Target, N(4)-acetylcytidine amidohydrolase from Gammaproteobacteria: MASTAIVPTDITFFERLIPSILAGIKVITIRDEAESHYKPNTIVDLLSNEHGTYYGKLQIISVSPLNFNEINEFHAQQEGMNLPTLKALIKDIYPTTENLYLIEYKLIQ

Starting binder, a nanobody: EVQLVESGGGLVQTGDSLRLSCAASGSISNADVAAWFRQAPGKQRELVARVLNSGSKSYADFAKVRFTISRDTAKQTVYLQMSSLRPEDTAVYYCAVLIDFTLYWGQGTQVTVSS

Predicted complex (target, then binder):
């Protein structure tokens, strides 16, 4: 019997990250396995984490594994953050998780 | 609070070069990103180039060869050097900086490239 994973229909970000997403500066997110079940070529609602505010739609481009120690300047560019800031944010959210997932998306407009 | 003022736009001919400047009213030395965007008539605003505080740069495909972003931290200024300009580069060009998760925008400067 085929496993039926529920494909998410939304993706949430901290409110403070939304402006850079809407500008097209931040085009990736780095998540743990529990938040990695997005499917390429699907469209999801962009929501704030704090209030569920709707900001638009993203198309998921790709989902791939990424170890924390592989995070580099390329990812910093795609996140729109300096590399030390990015790594600190990830450790703040996922303090013990080394096996992460890179989710690439684009704003649908 | 930071205010950004673009300058250096104007009417030029195909093949010309032009340097855009973006003067900040305060320090942008700790900006995570400084960037240039453009918006052509009837089109959505698009990223042209960006530079991280680290000095790392990236460009849209149309800009990779012909445009260079830089910043002068002593002058609190961001530049976009444009060369080999083409009519399709005609747009309003906007400077933006991202500081402490707040995105600040300039008012834009018009670049018009005649054939």
């Amino acid at each position: 019997m085929a496993s039926t994973a529920i494909v998410p229909t939304d993706i949430t970000f901290f409110e403070r990250l939304i402006p850079s997403i809407l500008a097209g500066i931040k085009v990736i997110t780095i998540r743990d396995e529990a938040e990695s079940h997005y499917k390429p070529n699907t469209i999801v609602d962009l929501l704030s984490n704090e209030h569920g505010t709707y900001y638009g739609k993203l198309q998921i481009i790709s989902v791939s594994p990424l170890n924390f120690n592989e995070i580099n300047e390329f990812h910093a560019q795609q996140e729109g953050m300096n590399l030390p800031t990015l790594k600190a944010l990830i450790k703040d959210i996922y303090p013990t998780t080394e096996n992460l997932y890179l989710i690439e998306y684009k704003l649908i407009q | 609070e930071v205010q950004l003022v673009e300058s250096g736009g104007g009417l030029v001919q195909t093949g010309d070069s032009l340097r855009l400047s973006c003067a900040a009213s305060g320090s942008i030395s700790n900006a995570d990103v400084a960037a240039w965007f453009r918006q052509a008539p009837g089109k959505q605003r698009e990223l042209v180039a960006r530079v991280l505080n680290s000095g790392s740069k990236s460009y849209a495909d149309f800009a990779k060869v012909r445009f260079t972003i830089s910043r002068d931290t002593a002058k609190q200024t961001v530049y976009l050097q444009m060369s080999s300009l083409r009519p399709e580069d005609t747009a309003v060009y906007y400077c933006a900086v991202l500081i402490d998760f707040t995105l600040y925008w300039g008012q834009g400067t018009q670049v018009t490239v005649s054939s």

The binder's CDR1 and CDR2 loops meet the target's largely polar stretch from Glu73 to Asn82, while CDR3 and the framework lie against its Arg16 to Ile25. Numbering is sequential along each chain, and residues belong to the binder unless marked as the target's.

Every structure and binding outcome here is a model's prediction, not a measurement. Each mutant is made from, and compared with, the best design so far: the incumbent.

## Mutant 1

Q: Is N53Q likely to hurt the interaction?

A: No, it is predicted to help, and this mutant becomes the incumbent. In CDR2, Asn53 hydrogen-bonds to target Asn82 only through its backbone. Glutamine, one methylene longer, adds a second bond and packing there, probably through better reach. Leu103 also gains contact with target Ile25.

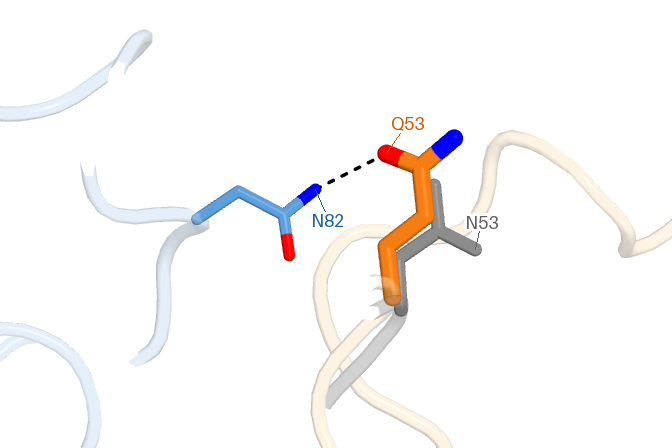
N53Q beside target Asn82, with the old side chain gray, the new one orange and the target blue. Only one of the repeated predictions is pictured each time, with dashes for its possible hydrogen bonds; the text follows the consensus of the predictions, so the two can differ.

## Mutant 2

Q: Does the binder attach better after Q53H, F101E and L103M?

A: No, it is predicted to attach less well. His53 keeps both bonds to target Asn82 but loses the packing. In CDR3, Glu101 forms a salt bridge with target Arg16 but gives up target Leu17, and Met103 shifts from target Ile25 to target Pro19 and Ala23. Asp32 and Ser54 also lose hydrogen bonds. No single mutation can be blamed.

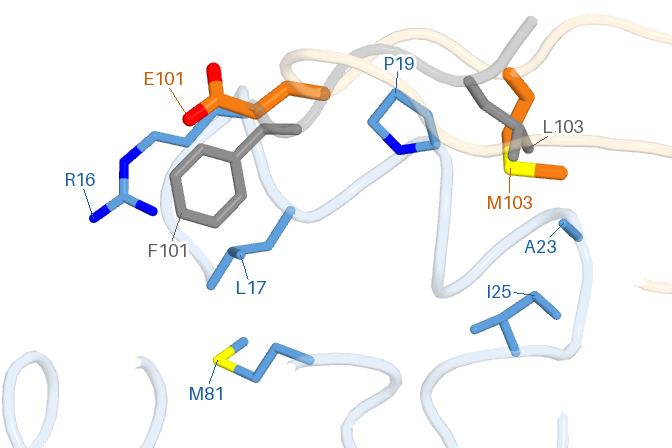
L103M and F101E with target Arg16, Leu17, Pro19, Ala23 and Ile25.

## Mutant 3

Q: Is S58Q worth synthesizing for tighter binding?

A: No, it is expected to bind worse. Like the serine, Gln58 in CDR2 rests against target Gln77, and both it and Arg50 gain hydrogen bonds to target Gln78. These gains leave the decline unexplained.

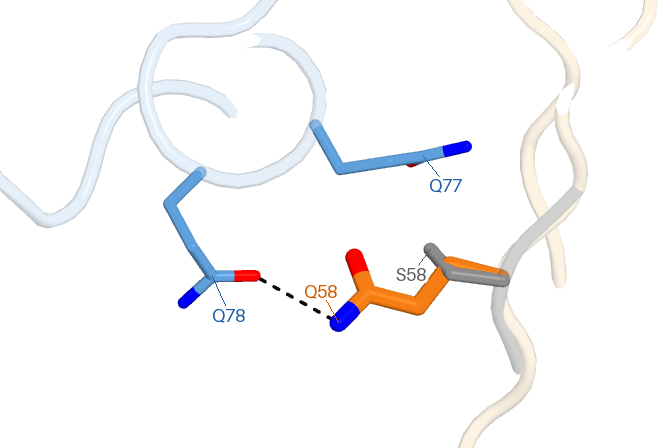
S58Q with target Gln77 and Gln78.

## Mutant 4

Q: Does L98Y impair binding?

A: Yes, predicted binding is severely impaired. Leu98 in CDR3 only grazes target Ser20 and Gly80. Tyrosine presses against that serine and hydrogen-bonds to the backbone of target Arg16. Despite these contacts, the ring may be too bulky here.

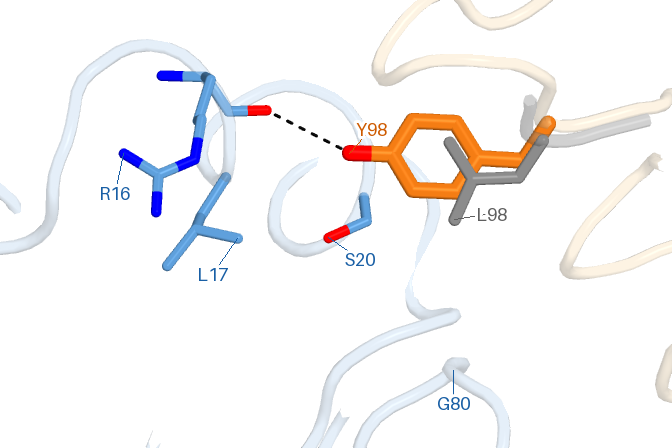
L98Y with target Arg16, Leu17, Ser20 and Gly80.

## Mutant 5

Q: What is the expected outcome of S58R relative to the incumbent?

A: Binding is expected to be much weaker. Arginine keeps the contact with target Gln77, but target Ile25 loses both its backbone bond to Arg50 and its contact with Leu103. A long, positive side chain may unsettle the similarly charged Arg50.

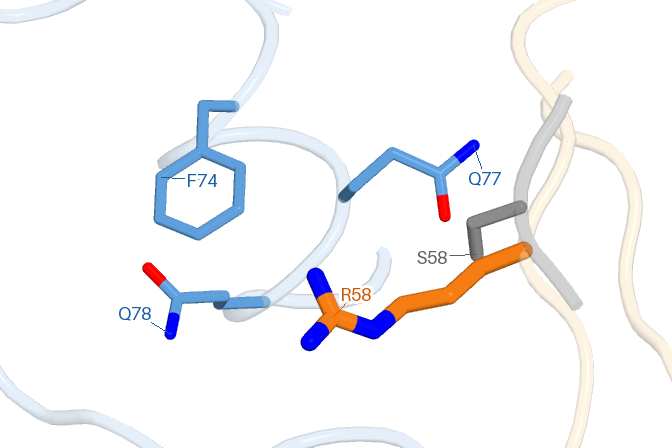
S58R with target Phe74, Gln77 and Gln78.

## Mutant 6

Q: Are V33Y, S56Y and L103V together likely to hurt the interaction?

A: Yes, the predicted damage is large. In the incumbent, Val33 of CDR1 touches target Gly80, Ser56 of CDR2 bonds to target Gln77, and Leu103 meets target Ile25. The mutant cannot be placed reliably, so its contacts are unknown. Crowding by two new rings is only a guess.

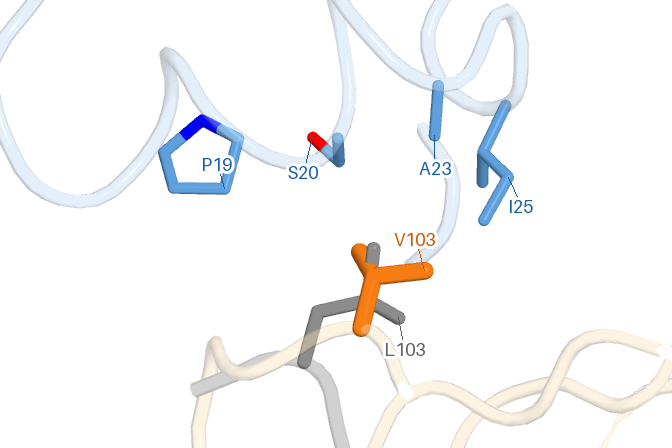
L103V with target Pro19, Ser20, Ala23 and Ile25.

## Mutant 7

Q: Does the binder attach better after D32E?

A: No, modelled binding is about as before, so the incumbent stays. Asp32 in CDR1 hydrogen-bonds to target Asn82, whereas the longer glutamate merely brushes that area. Gln53 also loses its packing, but a new bond from Ser56 to target Glu73 may compensate.

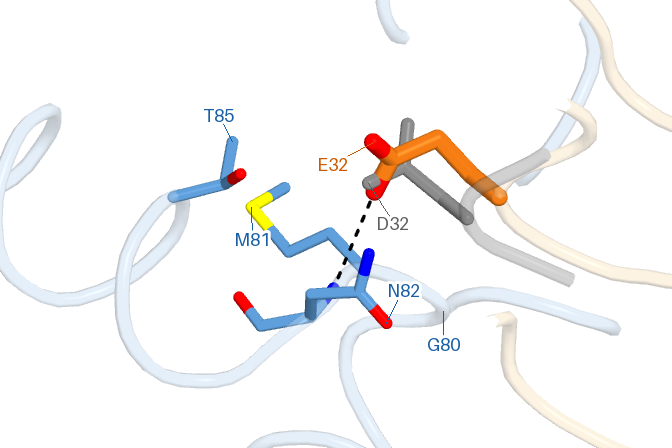
D32E with target Gly80, Met81, Asn82 and Thr85.

## Mutant 8

Q: Is L103G worth making if the goal is tighter binding?

A: No, it is predicted to bind far worse. Leucine touches target Ile25, while glycine has no side chain and makes no lasting contact. Asp32 and Gln53 each lose a contact with target Asn82 too. Lost hydrophobic surface and a floppier CDR3 plausibly outweigh gains elsewhere.

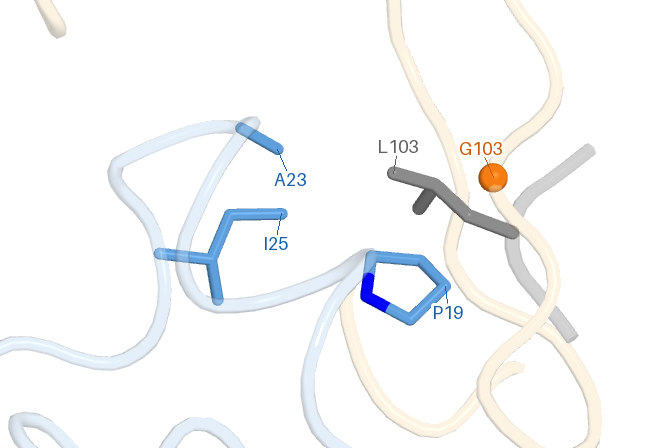
L103G with target Pro19, Ala23 and Ile25.

## Mutant 9

Q: Does S56I impair binding?

A: Yes, computed binding falls sharply. Ser56 hydrogen-bonds to target Gln77 through both backbone and side chain. Isoleucine still touches target Glu73 but makes neither bond, and Gln53 and Leu103 each lose a contact. This polar spot seems to suit a small hydroxyl side chain.

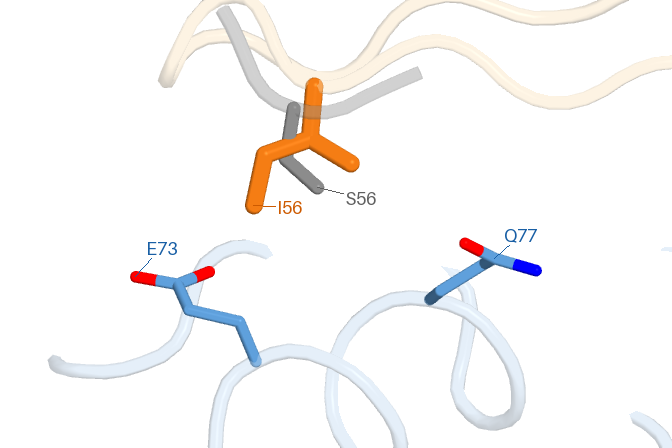
S56I with target Glu73 and Gln77.

## Mutant 10

Q: How should L52Y, S54Q and K57R together compare with the incumbent?

A: These CDR2 mutations are predicted to be far worse. Tyr52 keeps target Gln77 but loses target Ala76. Gln54 touches target Glu73 without serine's hydrogen bond, and Arg57 loses lysine's faint contact with target Gln77. Bonds from Arg50 to target Gln77 and from Gln53 to target Asn82 also vanish. This mutant alone cannot separate the causes.

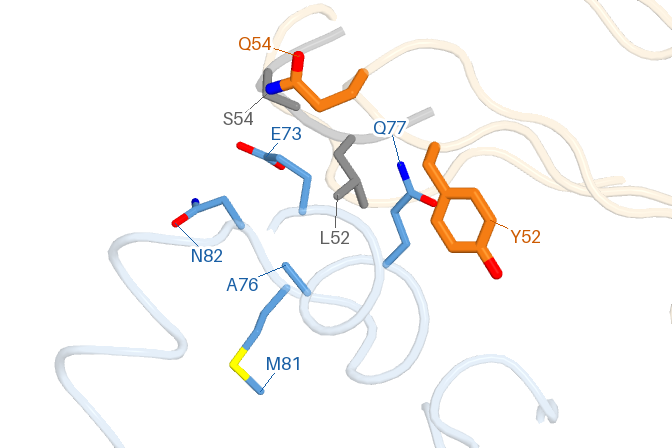
L52Y and S54Q with target Glu73, Ala76, Gln77 and Asn82.

## Mutant 11

Q: Is K57Y likely to hurt the interaction?

A: Yes, the model predicts weaker binding. Lysine and tyrosine both just skim target Gln77. The harm may be indirect, since Ser58 loses contact with that glutamine and Leu103 with target Ile25.

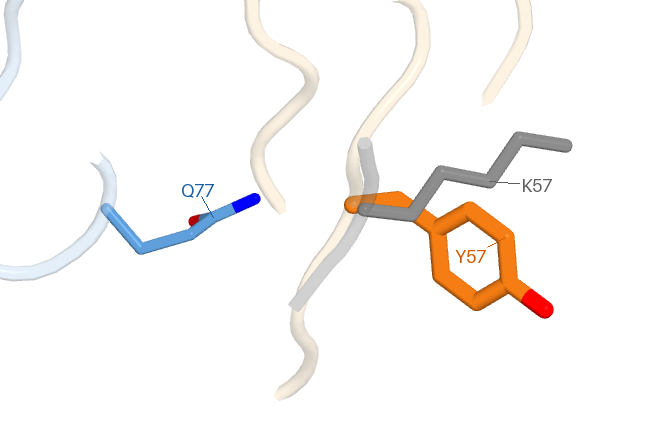
K57Y with target Gln77.

## Mutant 12

Q: Does the binder attach better after L52Y alone?

A: No, it is predicted to attach far less well. As in mutant 10, contact with target Ala76 goes, along with Arg50's bond to the backbone of target Gln77 and both Gln53 bonds to target Asn82. Tyrosine alone is enough to cause these losses, perhaps because its rigid ring displaces CDR2.

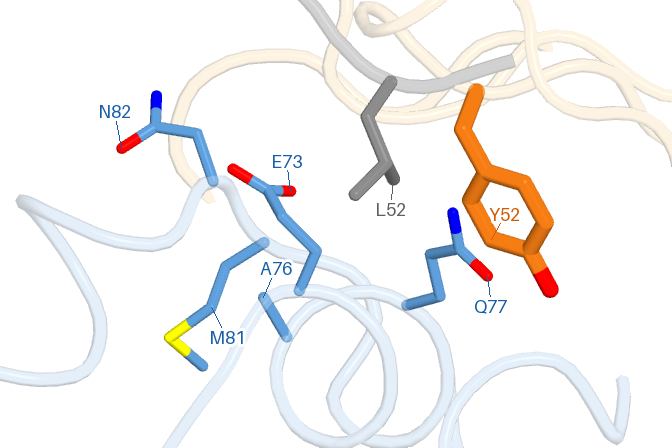
L52Y with target Glu73, Ala76, Gln77 and Asn82.

## Mutant 13

Q: Is the mutant with L52F, S54P and F101W worth synthesizing?

A: No, it is expected to bind much worse. In the incumbent, Leu52 rests on target Ala76 and Gln77, Ser54 bonds to target Glu73, and Phe101 covers target Arg16 and Leu17. The mutations add aromatic bulk and remove a hydroxyl, but no dependable binding arrangement emerges to show which matters.

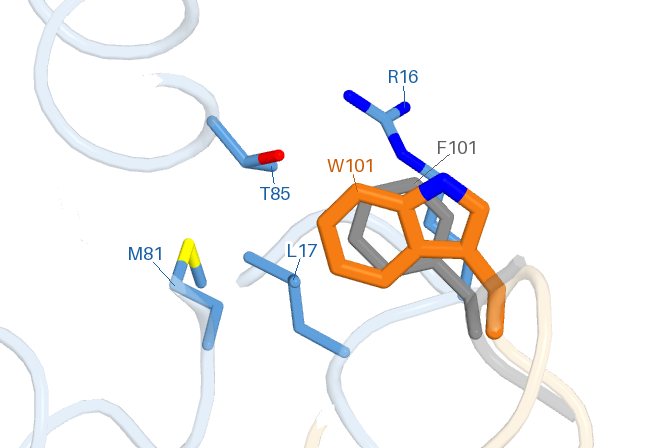
F101W with target Arg16, Leu17, Met81 and Thr85.

## Mutant 14

Q: Do A31S, D32N and F101V impair binding?

A: Yes, heavily, according to the prediction. In CDR1, Ser31 loses alanine's slight touch on target Asn82, and Asn32 loses aspartate's hydrogen bond to it. Val101 reaches target Arg16 but not target Leu17. That loss echoes mutant 2, though neither isolates it.

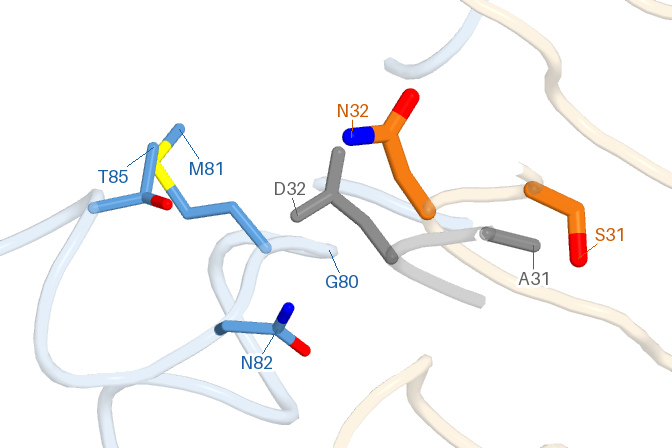
D32N and A31S with target Gly80, Met81, Asn82 and Thr85.

## Mutant 15

Q: What is the expected outcome of S58D, L98V and L103V relative to the incumbent?

A: Predicted binding improves, and all three mutations enter the incumbent. Asp58 keeps serine's contact with target Gln77. Val98 packs against target Ile25, which Leu98 does not, while Val103 moves from that residue to target Pro19 and Ala23. In the framework, Phe37 trades target Ala23 for target Gly24, and Arg45 bonds to that alanine's backbone. Smaller hydrophobic side chains may let this face sit closer, but the credit belongs to the set.

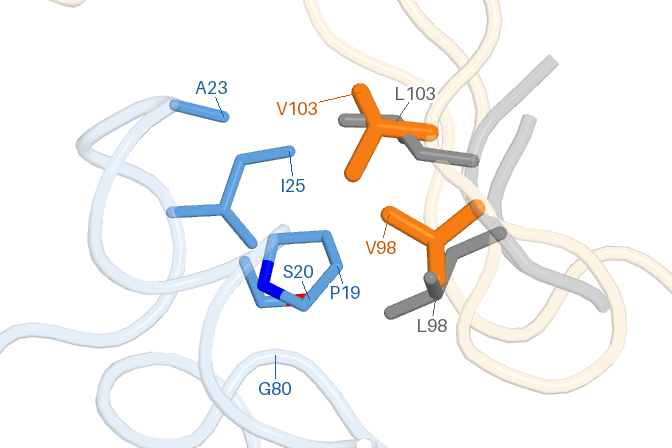
L103V and L98V with target Pro19, Ser20, Ala23 and Ile25.

## Mutant 16

Q: Is S56V likely to hurt the interaction?

A: Yes, a large loss is predicted. Valine touches target Glu73 and Gln77 but forfeits both of serine's bonds to the latter, and extra packing by Phe101 and Val103 does not rescue it. As with isoleucine, swapping the hydroxyl for a branched hydrocarbon is the likely cost.

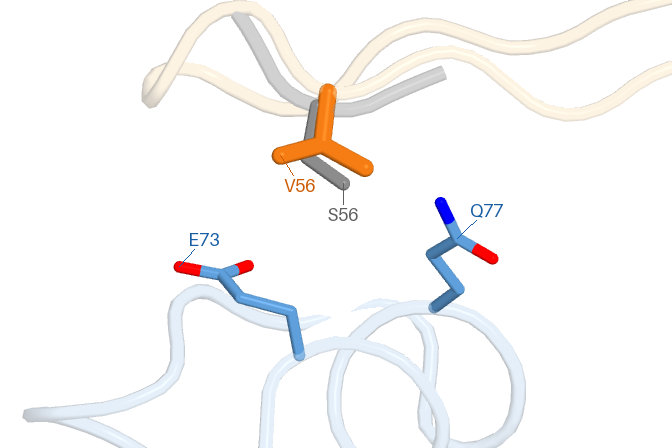
S56V with target Glu73 and Gln77.

## Mutant 17

Q: Does the current incumbent attach better after D32E?

A: No, predicted binding is again about the same, and Asp32 stays. Aspartate touches target Met81 and bonds to target Asn82, whereas glutamate only leans on the asparagine. That particular bond appears dispensable.

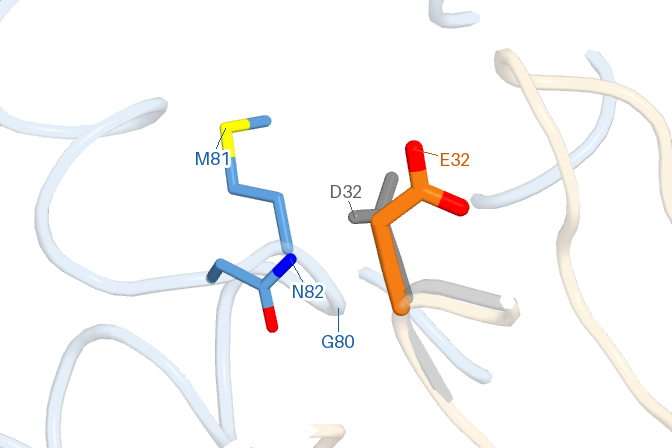
D32E with target Gly80, Met81 and Asn82.

## Mutant 18

Q: Is L52M worth synthesizing for tighter binding?

A: Yes, it is predicted to bind better and becomes the incumbent. Methionine keeps target Gln77 and, like tyrosine, loses target Ala76, but it preserves Arg50's bonds and Gln53's side-chain bond. Gln53 regains packing against target Asn82 and Ser56 bonds to target Glu73, though each loses a backbone bond. A flexible chain may fit where a ring cannot, but these mixed changes do not fully explain the gain.

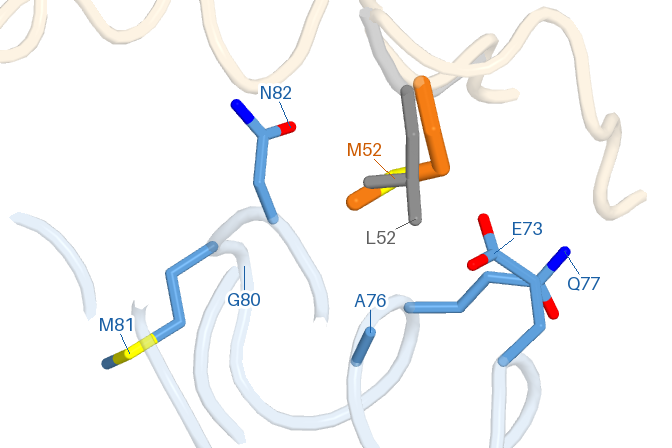
L52M with target Glu73, Ala76, Gln77 and Asn82.

## What this target wants

The best design carries L52M, N53Q, S58D, L98V and L103V, and is predicted to bind far better than the start, with a confidently modelled interface.

Final sequence: EVQLVESGGGLVQTGDSLRLSCAASGSISNADVAAWFRQAPGKQRELVARVMQSGSKDYADFAKVRFTISRDTAKQTVYLQMSSLRPEDTAVYYCAVVIDFTVYWGQGTQVTVSS

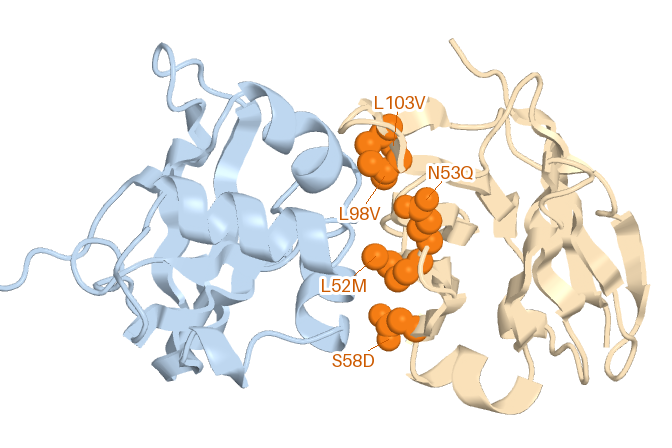
The final complex, with the target pale blue, the binder pale orange and side chains that differ from the start as orange spheres.

On the polar side, the predictions favor a CDR2 hydrogen-bond network: Arg50 to the backbone of target Ile25 and Gln77, Gln53 to target Asn82, Ser54 to target Glu73, and Ser56 to target Glu73 and Gln77. Flexible, nonpolar methionine does best at 52. Position 58 accepts short serine or, with its accompanying mutations, aspartate, while 32 accepts either acid.

On the more hydrophobic side, they favor Phe101 against target Arg16 and Leu17, and compact side chains over target Pro19, Ala23 and Ile25. Val98 and Val103, which succeed as part of a set, provide these, supported by framework Phe37, Arg45 and Trp105.

The predictions argue against tyrosine at 52, 57 or 98, branched hydrophobic residues at 56, long side chains at 58, and glycine at 103. Added hydrogen bonds are not enough in themselves, as S58Q and L98Y show.